Our target was the DUF86 domain-containing protein from Geobacter sp. FeAm09.

Target sequence: MECKEEIRRYFDELIALGELVLATKQSPDTPAIGDFVLEPRITYVWVTHVQNLLVKVFGAESAYYENFSYLIGRELTFMPMLRAQELLKSARDSFLPESSVQGYQT

Starting antibody, VH and VL, each numbered straight through from its first residue: VH: QVQLQQSGAELVKPGASVKLSCKASGYTFRVYFIQWVKQRPGQGLEWIGEILPYLVYINYNQKFKGKATLTVDTSSSTAYMQLSSLTSEDSAVYYCANQTSRTSYWGQGTTLTVSS VL: DVVMTQTPLSLPVSLGDQASISCRSSQSVLDNYGSNLLHWYLQKPGQSPKLLIYKGSHRASGVPDRFSGSGSGTDFTLKISRVEAEDLGVYFCSQILYIPDTFGGGTKLEIK

This is the structural model for those sequences.
Amino acid sequence: MECKEEIRRYFDELIALGELVLATKQSPDTPAIGDFVLEPRITYVWVTHVQNLLVKVFGAESAYYENFSYLIGRELTFMPMLRAQELLKSARDSFLPESSVQGYQT
Amino acid sequence: QVQLQQSGAELVKPGASVKLSCKASGYTFRVYFIQWVKQRPGQGLEWIGEILPYLVYINYNQKFKGKATLTVDTSSSTAYMQLSSLTSEDSAVYYCANQTSRTSYWGQGTTLTVSS
Amino acid sequence: DVVMTQTPLSLPVSLGDQASISCRSSQSVLDNYGSNLLHWYLQKPGQSPKLLIYKGSHRASGVPDRFSGSGSGTDFTLKISRVEAEDLGVYFCSQILYIPDTFGGGTKLEIK
Repeated sequence: MECKEEIRRYFDELIALGELVLATKQSPDTPAIGDFVLEPRITYVWVTHVQNLLVKVFGAESAYYENFSYLIGRELTFMPMLRAQELLKSARDSFLPESSVQGYQT
Repeated sequence: QVQLQQSGAELVKPGASVKLSCKASGYTFRVYFIQWVKQRPGQGLEWIGEILPYLVYINYNQKFKGKATLTVDTSSSTAYMQLSSLTSEDSAVYYCANQTSRTSYWGQGTTLTVSS
Repeated sequence: DVVMTQTPLSLPVSLGDQASISCRSSQSVLDNYGSNLLHWYLQKPGQSPKLLIYKGSHRASGVPDRFSGSGSGTDFTLKISRVEAEDLGVYFCSQILYIPDTFGGGTKLEIK
């Protein structure tokens, strides 16, 4: 069952990459920004891959994909990125490799 | 210290392919882009593309799509650029670089000569 | 592609002179966060380029304070307040906001 194990590995890889993106935190050149900024290209890579994963796993109309897209859609500075990373962790935790579902997970 | 050590000079015939290497040290290889740049005398600097070893994410200059192929070997911290269907227009010095919005470290360059 | 136009192409100077090099981009290189994604390099003969100024105005590590960068958006200037022999070579600007990255044609700083 490579699909579930591969998907879990992708979550873990993107969560690790997200920590590296957050570590690129730097002061803005324009203080009016009101937040720290991140390295643009690695941040864009992370965002693109996370969006693709959330669509693949949960669908484009899912709350996970829509909420993620909202967080990153304005200004992707440090605080929105931190929240987007926490959302990704939550999405991974809700993706279970269990074959039995006895109603809702508690 | 960040260091990028490039492979030695190449002399090749038209129509051949060549694979240039760029070995990185002194930083976390997999989380920084490696860029490739071409320099011909009198032609200035041309950006070929970049690769992020993490997830093997690649951006190409459209001009070099089909000419250049970027790869990495994370276990040896080495980036590669293969140039195919070589012509005299490919004769240049090729650089690899580790560039961010705040830093830029360049290899010493590899001279490629395409000659009949 | 973003076209980077440097002037002058050749800049003859005497040691101790002030030097000024201009770089103009065909599109603004100011990002959404107020940073100008524009770098300045020096390439000495037989060497690879070395970063002098990042984000239009910040000196890279180890770069003497006689080098300064200014400008925003589309117009940028590199100044050397007192040229020394070690400053001779070709200066390039580069924008890194848009893919592909693009370079100015270079300015050769040379002794009269």

Both the structures and the outcomes came from a structure prediction model, which scored each interface; nothing here was measured.

## Step 1: VL Gly34Trp and Ser35Thr

The change was VL Gly34Trp together with VL Ser35Thr. Predicted effect on the binder's hold on the target: looser. Both residues sat in CDR-L1, near a target loop. In the starting design, VL Gly34 made only slight contact with target Asp29 and Thr30, while VL Ser35 hydrogen-bonded to Asp29. With the pair in place, the model could not settle on a reliable arrangement, so the new contacts were unknown. Crowding was a plausible cause, since tryptophan is far bulkier than glycine, but the two substitutions were not separated. The starting design remained the incumbent.

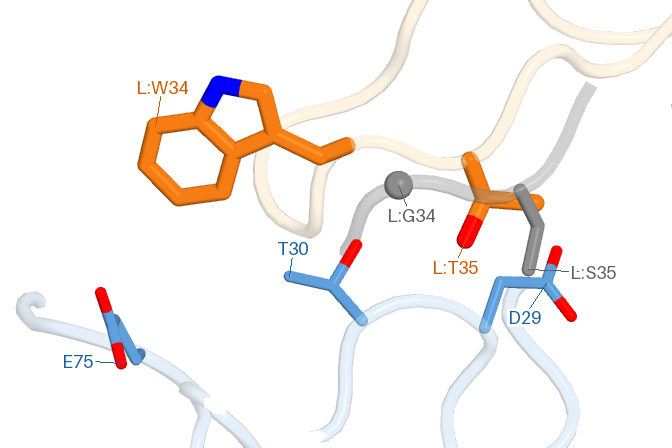
VL Gly34Trp and Ser35Thr near target Asp29, Thr30 and Glu75, with the old side chains in gray, the new ones in orange and the target's residues in blue. Each close-up shows one of several predicted models, with close polar atoms joined by dashes; the discussion ignores those that don't recur across predictions.

## Step 2: VL Tyr33Trp and Ser35Tyr

Now to VL Tyr33Trp and VL Ser35Tyr on this binder: it was predicted to bind the target much more loosely. VL Tyr33 had been a broad CDR-L1 contact, packing against target Ile33, Val37, Glu75, Leu76 and Thr77, and its side chain hydrogen-bonded to the backbone of Leu76. VL Ser35 again supplied the hydrogen bond to Asp29. The model offered no dependable placement for either replacement. Both new side chains were larger, so poor fit may have contributed, though we could not say which one mattered more. The incumbent was unchanged.

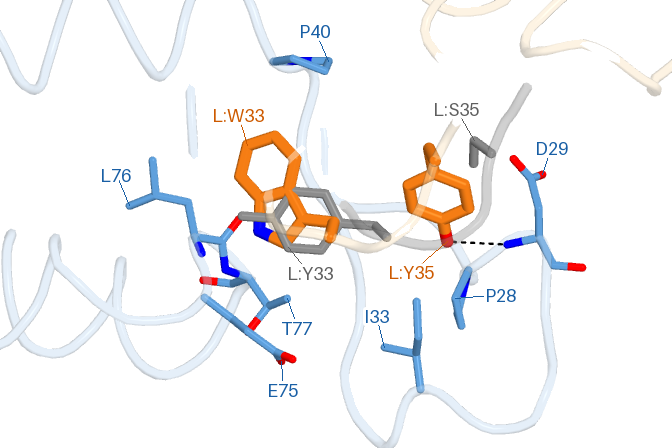
VL Tyr33Trp and Ser35Tyr, with target Pro28, Asp29, Ile33, Pro40, Glu75, Leu76 and Thr77.

## Step 3: VH Tyr54Val and Leu55Phe

If VH Tyr54Val and VH Leu55Phe were made, the prediction was that the binder would bind the target far worse. These neighbors in CDR-H2 faced target helices. VH Tyr54 had packed on Glu13 and Leu17, with a side-chain hydrogen bond to the backbone of Glu13; VH Leu55 had packed on His49. The modelled interface was too uncertain to show what replaced those contacts. One substitution shrank a side chain and the other enlarged one, so a mismatch in size was a reasonable suspicion, but not one we could pin on either position. The starting design stayed in place.

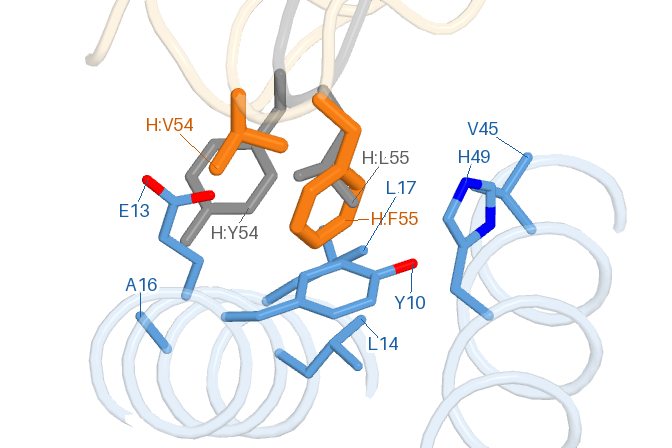
VH Tyr54Val and Leu55Phe, with target Tyr10, Glu13, Leu14, Ala16, Leu17, Val45 and His49.

## Step 4: VH Ser101Ala and VL Tyr98Trp

Next came the entry for the VH Ser101Ala, VL Tyr98Trp variant. Predicted verdict: a badly impaired binder. VH Ser101, in CDR-H3, had made two hydrogen bonds to target Glu39, one from its backbone and one from its side chain. Alanine has no hydroxyl, so it could not replace the side-chain bond, and that may have been part of the cost. VL Tyr98, in CDR-L3, had only grazed Arg41. The model gave no firm position for either new residue, and the pair left their shares of the loss unresolved. The incumbent was still the starting design.

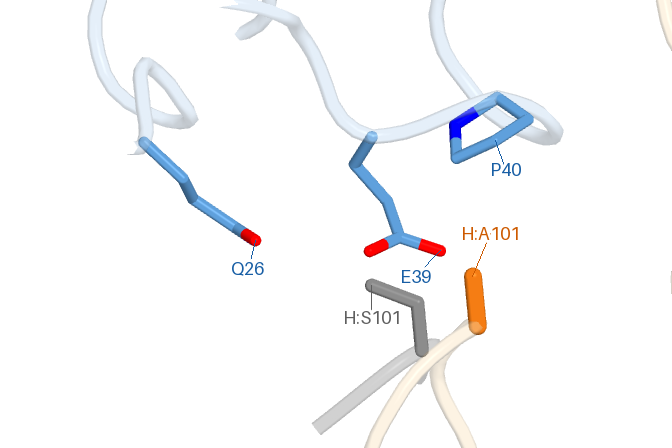
VH Ser101Ala, with target Gln26, Glu39 and Pro40.

## Step 5: VH Glu50Asp and Tyr57His

Relative to the incumbent, VH Glu50Asp with VH Tyr57His was predicted to strengthen the association with the target. Both lay in CDR-H2. VH Glu50 had packed on target Arg41 and formed a salt bridge with it; the shorter Asp50 kept the salt bridge but not the packing. VH Tyr57 had packed on Val45 and His49; His57 still packed on Val45 and now hydrogen-bonded to His49. Keeping the negative charge opposite Arg41 while adding a polar contact probably suited this patch, though the pair did not reveal which substitution helped. This variant became the incumbent.

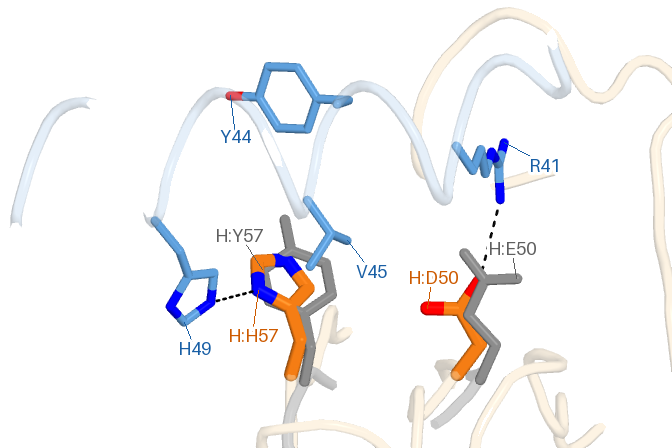
VH Glu50Asp and Tyr57His, with target Arg41, Tyr44, Val45 and His49.

## Step 6: VH Thr28Asp, VL Ile99Leu and Asp101Tyr

This one was tagged VH Thr28Asp, VL Ile99Leu, VL Asp101Tyr; the binder was now predicted to bind the target more readily. VH residue 28, in CDR-H1, had no steady target contact before or after. In CDR-L3, VL Leu99 packed on target Arg41, where Ile99 had only skimmed it. VL Tyr101 hydrogen-bonded to Arg41, replacing the salt bridge made by Asp101. The backbone hydrogen bond from VL Ile96 to Arg41 disappeared. With contacts both won and lost, the interface did not explain the gain, and no single substitution could claim it. All three were carried forward.

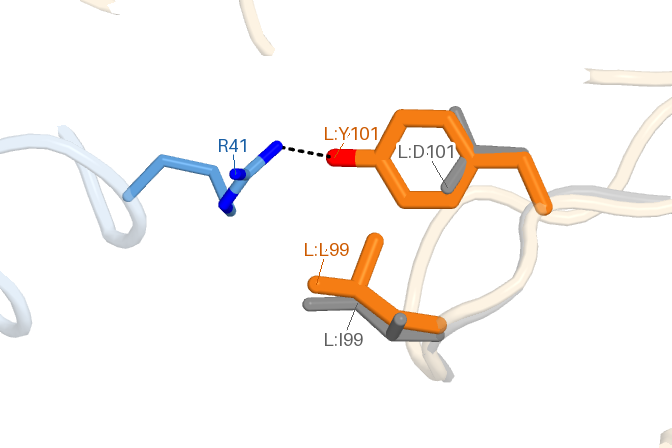
VL Ile99Leu and Asp101Tyr beside target Arg41.

## Step 7: VH Phe33Ser

The change was VH Phe33Ser, on its own. Predicted effect on the binder's hold on the target: very much looser. In CDR-H1, Phe33 had packed on target Arg41 and Val45; Ser33 made only slight contact with Arg41. Serine is small and polar, so the likely cost was the lost aromatic surface. Elsewhere, VH Val31 gained packing on Ile42, but VH His57 lost its hydrogen bond to His49, VL Tyr33 lost packing on Val37, and VL Lys55 lost a hydrogen bond to Gln26. The incumbent kept Phe33.

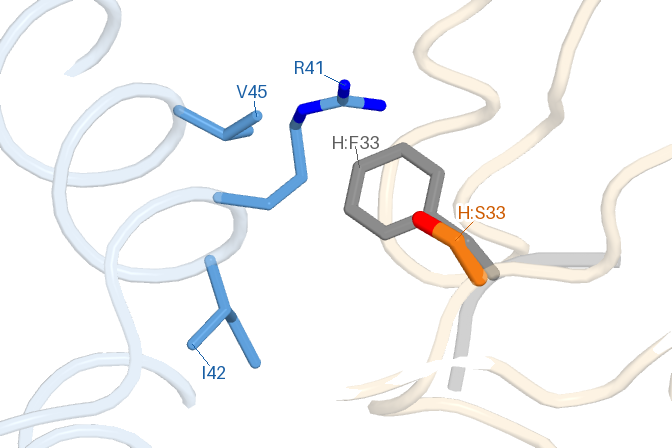
VH Phe33Ser, with target Arg41, Ile42 and Val45.

## Step 8: VH Leu52Phe

Then VH Leu52Phe, alone on this binder: it was predicted to bind the target more tightly. Leu52, in CDR-H2, had packed on target Val45. Phe52 packed on Leu17 and Ile42 instead. Two neighbors gained contacts as well: VH Phe33 packed on Ile42, and VH Leu55 on Leu14. The larger, nonpolar phenylalanine probably suited this greasy stretch of helix surface. Because nothing else was substituted, the predicted gain belonged to this position, and Phe52 joined the incumbent.

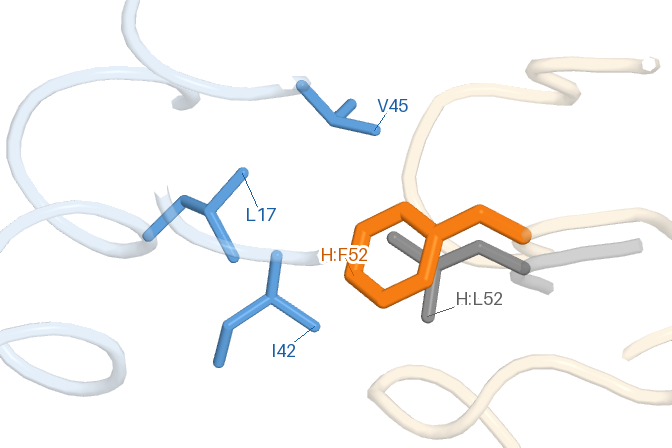
VH Leu52Phe, with target Leu17, Ile42 and Val45.

## Step 9: VL Gly34Leu

If VL Gly34Leu was made, the binder was predicted to bind the target about equally well. Glycine had made slight contact with target Asp29 and Thr30 in the loop, whereas Leu34 packed on Thr30. This added contact brought no clear predicted benefit, perhaps because a nonpolar side chain gains little beside a polar threonine. The incumbent kept Gly34.

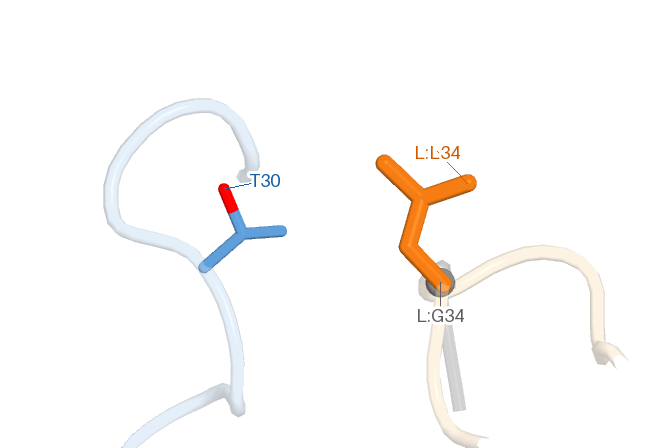
VL Gly34Leu beside target Thr30.

## Step 10: VH Leu55Ile

The next entry was the VH Leu55Ile variant, a single substitution. Predicted verdict: an impaired binder. By now VH Leu55 was packing on target Leu14, Leu17 and His49. Ile55 kept only His49. Leucine and isoleucine are equally nonpolar and similar in size, so the difference probably came from shape: isoleucine branches closer to the backbone. The incumbent kept Leu55.

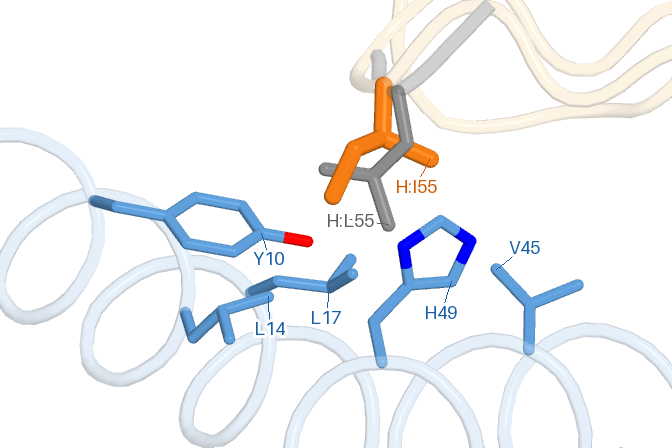
VH Leu55Ile, with target Tyr10, Leu14, Leu17, Val45 and His49.

## Step 11: VH Tyr54Gly, Leu55Val and Ser101Tyr

Relative to the incumbent, VH Tyr54Gly, Leu55Val and Ser101Tyr together were predicted to weaken the association with the target severely. Gly54 lost the hydrogen bond to the Glu13 backbone and the packing on Glu13 and Leu17, leaving a faint touch on Leu20. Val55 packed only on Leu17. Tyr101 packed on Val37 in place of both hydrogen bonds to Glu39.

The whole binder also shifted on the target. VH Arg30 picked up Leu20, Phe33 picked up Glu39 and Phe52 picked up Thr24, while Phe33 lost Val45, Phe52 lost Leu17 and His57 lost its hydrogen bond to His49. Glycine has no side chain to pack, which may have contributed, but three substitutions and a moved binder allowed no finer attribution. The incumbent stood.

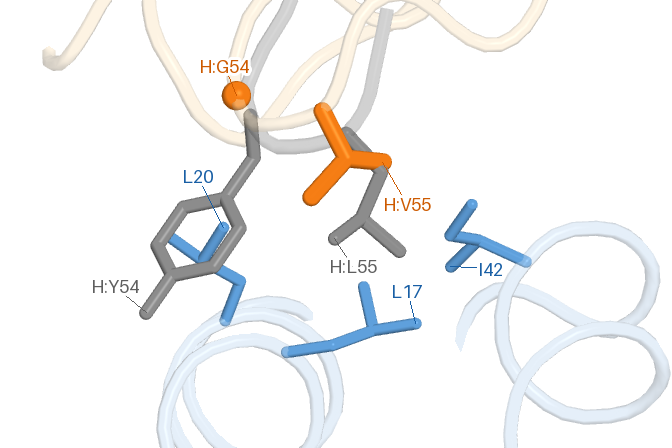
VH Tyr54Gly and Leu55Val, with the old binder laid onto the new pose and target Leu17, Leu20 and Ile42 shown.

## Step 12: VH Arg102Ile, VL Tyr33Arg and Leu99Gln

This variant was tagged VH Arg102Ile, VL Tyr33Arg, VL Leu99Gln; the binder was predicted to bind the target less readily. In CDR-H3, Arg102 had packed on and hydrogen-bonded to target Gln26; Ile102 hardly reached it. VL Arg33 kept Val37 and gained Pro40, but lost Glu75, Leu76 and Thr77. Its side-chain hydrogen bond moved from the backbone of Leu76 to that of Leu38. VL Gln99 made only light contact with Arg41, where Leu99 had packed.

VH Ser101 gained packing on Pro40, and VL Tyr101 on Arg41. Isoleucine's inability to hydrogen-bond through its side chain was one likely cost, but the three effects remained entangled. None was carried forward.

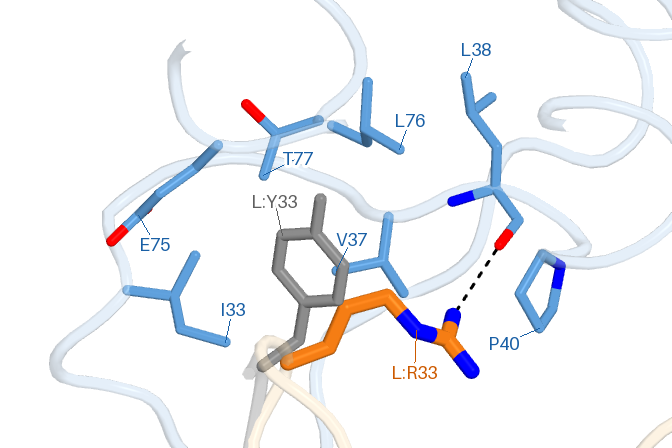
VL Tyr33Arg, with target Ile33, Val37, Leu38, Pro40, Glu75, Leu76 and Thr77.

## Step 13: VH Ser101Ala and VL Leu99Arg

The change was VH Ser101Ala with VL Leu99Arg. Predicted effect on the binder's hold on the target: far looser. Ala101 kept the backbone hydrogen bond to target Glu39 and packed on Pro40, but the side-chain hydrogen bond was gone. VL Arg99 sat close to target Arg41, and repulsion between the two positive charges was a likely penalty.

VH Thr100 gained packing on Glu39, and VH Arg102 gained a hydrogen bond to the Ser27 backbone and a salt bridge with Asp29. Against that, VH Phe33 lost Ile42, and VL Ser35 and His58 both lost hydrogen bonds to Asp29. The pair did not isolate either substitution, and the incumbent was retained.

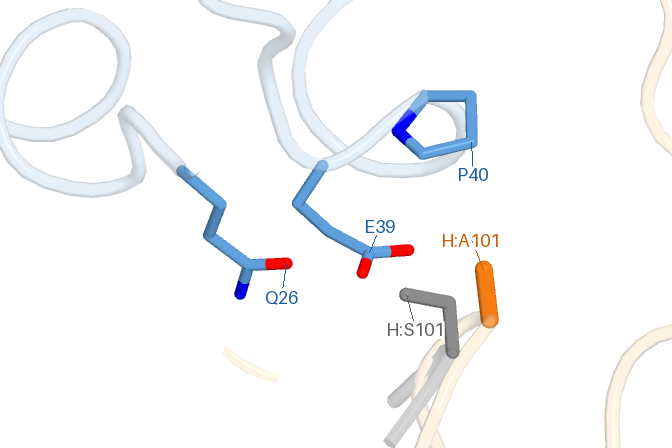
VH Ser101Ala, with target Gln26, Glu39 and Pro40.

## Step 14: VH Phe33Trp, Ile34Met and Tyr54Leu

On to VH Phe33Trp, Ile34Met and Tyr54Leu: this binder was predicted to bind the target more tightly. Trp33 kept its packing on target Arg41 and Val45, lost Ile42, and gained a side-chain hydrogen bond to the backbone of Arg41. Residue 34 had no steady target contact in either version. Leu54 gave up Glu13, including the backbone hydrogen bond, but still packed on Leu17.

Nearby, VH Val31 gained Leu17, while VH Leu55 exchanged Leu17 for Val45. Trp33 could both pack and hydrogen-bond, which may have helped, but the trio shared the credit. All three entered the incumbent.

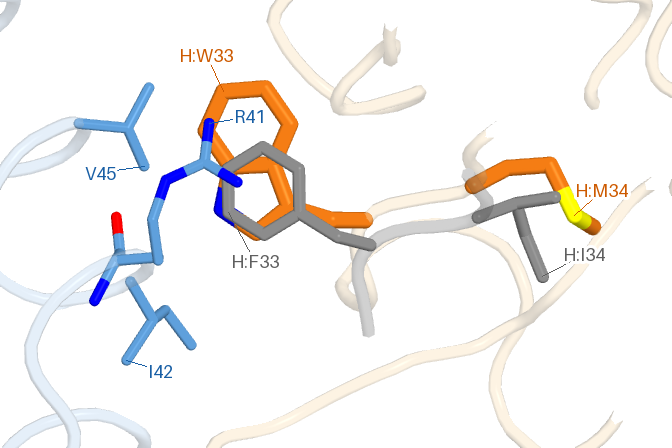
VH Phe33Trp and Ile34Met, with target Arg41, Ile42 and Val45.

## Step 15: VH Arg30Lys, Gln99Ser and VL Leu37Phe

If VH Arg30Lys, VH Gln99Ser and VL Leu37Phe were made, the binder was predicted to bind the target about equally well. Neither VH position had a steady target contact before or after. VL Phe37, in CDR-L1, newly packed on target Pro40, and VL Tyr33 gained packing on Ile33. Those additions did not translate into a clear predicted gain, and the contacts did not show why. The incumbent was left as it was.

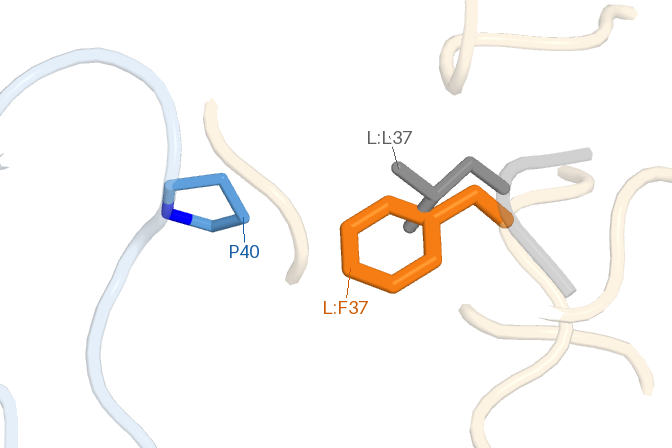
VL Leu37Phe beside target Pro40.

## Step 16: VH Trp33Asp, Leu54Tyr and VL Tyr33Gln

The entry here was the VH Trp33Asp, VH Leu54Tyr, VL Tyr33Gln variant. Predicted verdict: a severely impaired binder. VH Asp33 still packed on target Arg41 and formed a salt bridge with it, but lost Val45 and the hydrogen bond to the Arg41 backbone. VH Tyr54 kept Leu17 and regained the hydrogen bond to the Glu13 backbone. VL Gln33 kept Val37, lost Glu75 and Thr77, and moved its hydrogen bond from the Leu76 backbone to that of Leu38.

VH Leu55 gained Leu17 and VL Lys55 a salt bridge with Asp29, while VH Val31 lost Leu17 and Leu20, and VH Leu55 lost Val45. Losing two aromatic side chains, one in each chain, was a plausible cause that the new charge pairing did not offset. The incumbent from step 14 remained.

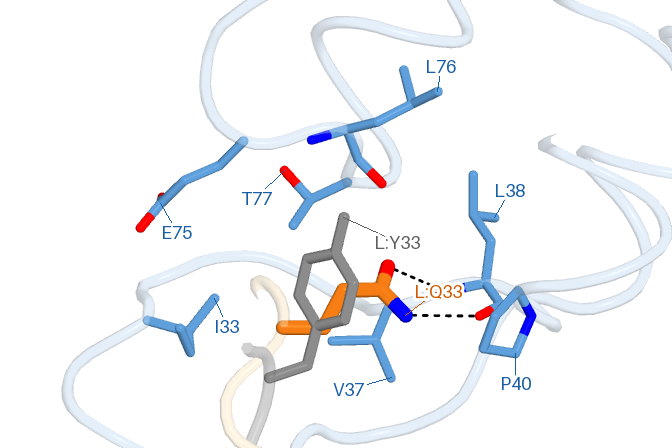
VL Tyr33Gln, with target Ile33, Val37, Leu38, Pro40, Glu75, Leu76 and Thr77.

## The final design

The best design overall was therefore the one from step 14, predicted to be far better than the start.

Final antibody, VH and VL: VH: QVQLQQSGAELVKPGASVKLSCKASGYDFRVYWMQWVKQRPGQGLEWIGDIFPLLVHINYNQKFKGKATLTVDTSSSTAYMQLSSLTSEDSAVYYCANQTSRTSYWGQGTTLTVSS VL: DVVMTQTPLSLPVSLGDQASISCRSSQSVLDNYGSNLLHWYLQKPGQSPKLLIYKGSHRASGVPDRFSGSGSGTDFTLKISRVEAEDLGVYFCSQILYLPYTFGGGTKLEIK

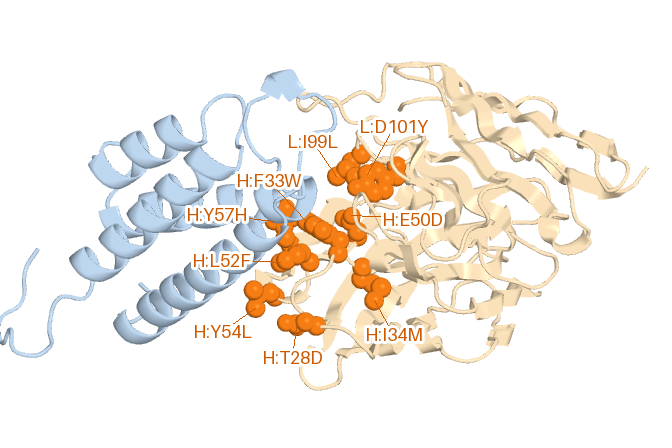
The whole final complex, with the target in pale blue, the binder in pale orange, and side chains that differ from the start as orange spheres.

## What this target wanted from a binder

The predictions favored a nonpolar VH surface against the target's helices. Phe52 had the clearest support, having been tested alone. Leu55 was also well supported: isoleucine alone was worse, and valine and phenylalanine appeared only in losing combinations. At VH 33, a large aromatic was favored; serine alone was far worse, while tryptophan's advantage over phenylalanine was never isolated. Leu54 belonged to the best design, but its own contribution stayed uncertain.

Around target Arg41, the predictions favored an acid at VH 50, with Asp50 in the best design. They gave reason to avoid a positive charge at VL 99, where leucine was kept. VL Tyr101 was also kept, though its separate effect was unknown.

At the loops, the safer choices were VH Ser101 for Glu39, VH Arg102 for Gln26, VL Tyr33 for its broad contact, and VL Ser35 for Asp29. Every replacement tried at these four positions accompanied a predicted loss, but always alongside other substitutions. Finally, extra contacts alone were a poor guide: VL Leu34 added one and gained nothing clear.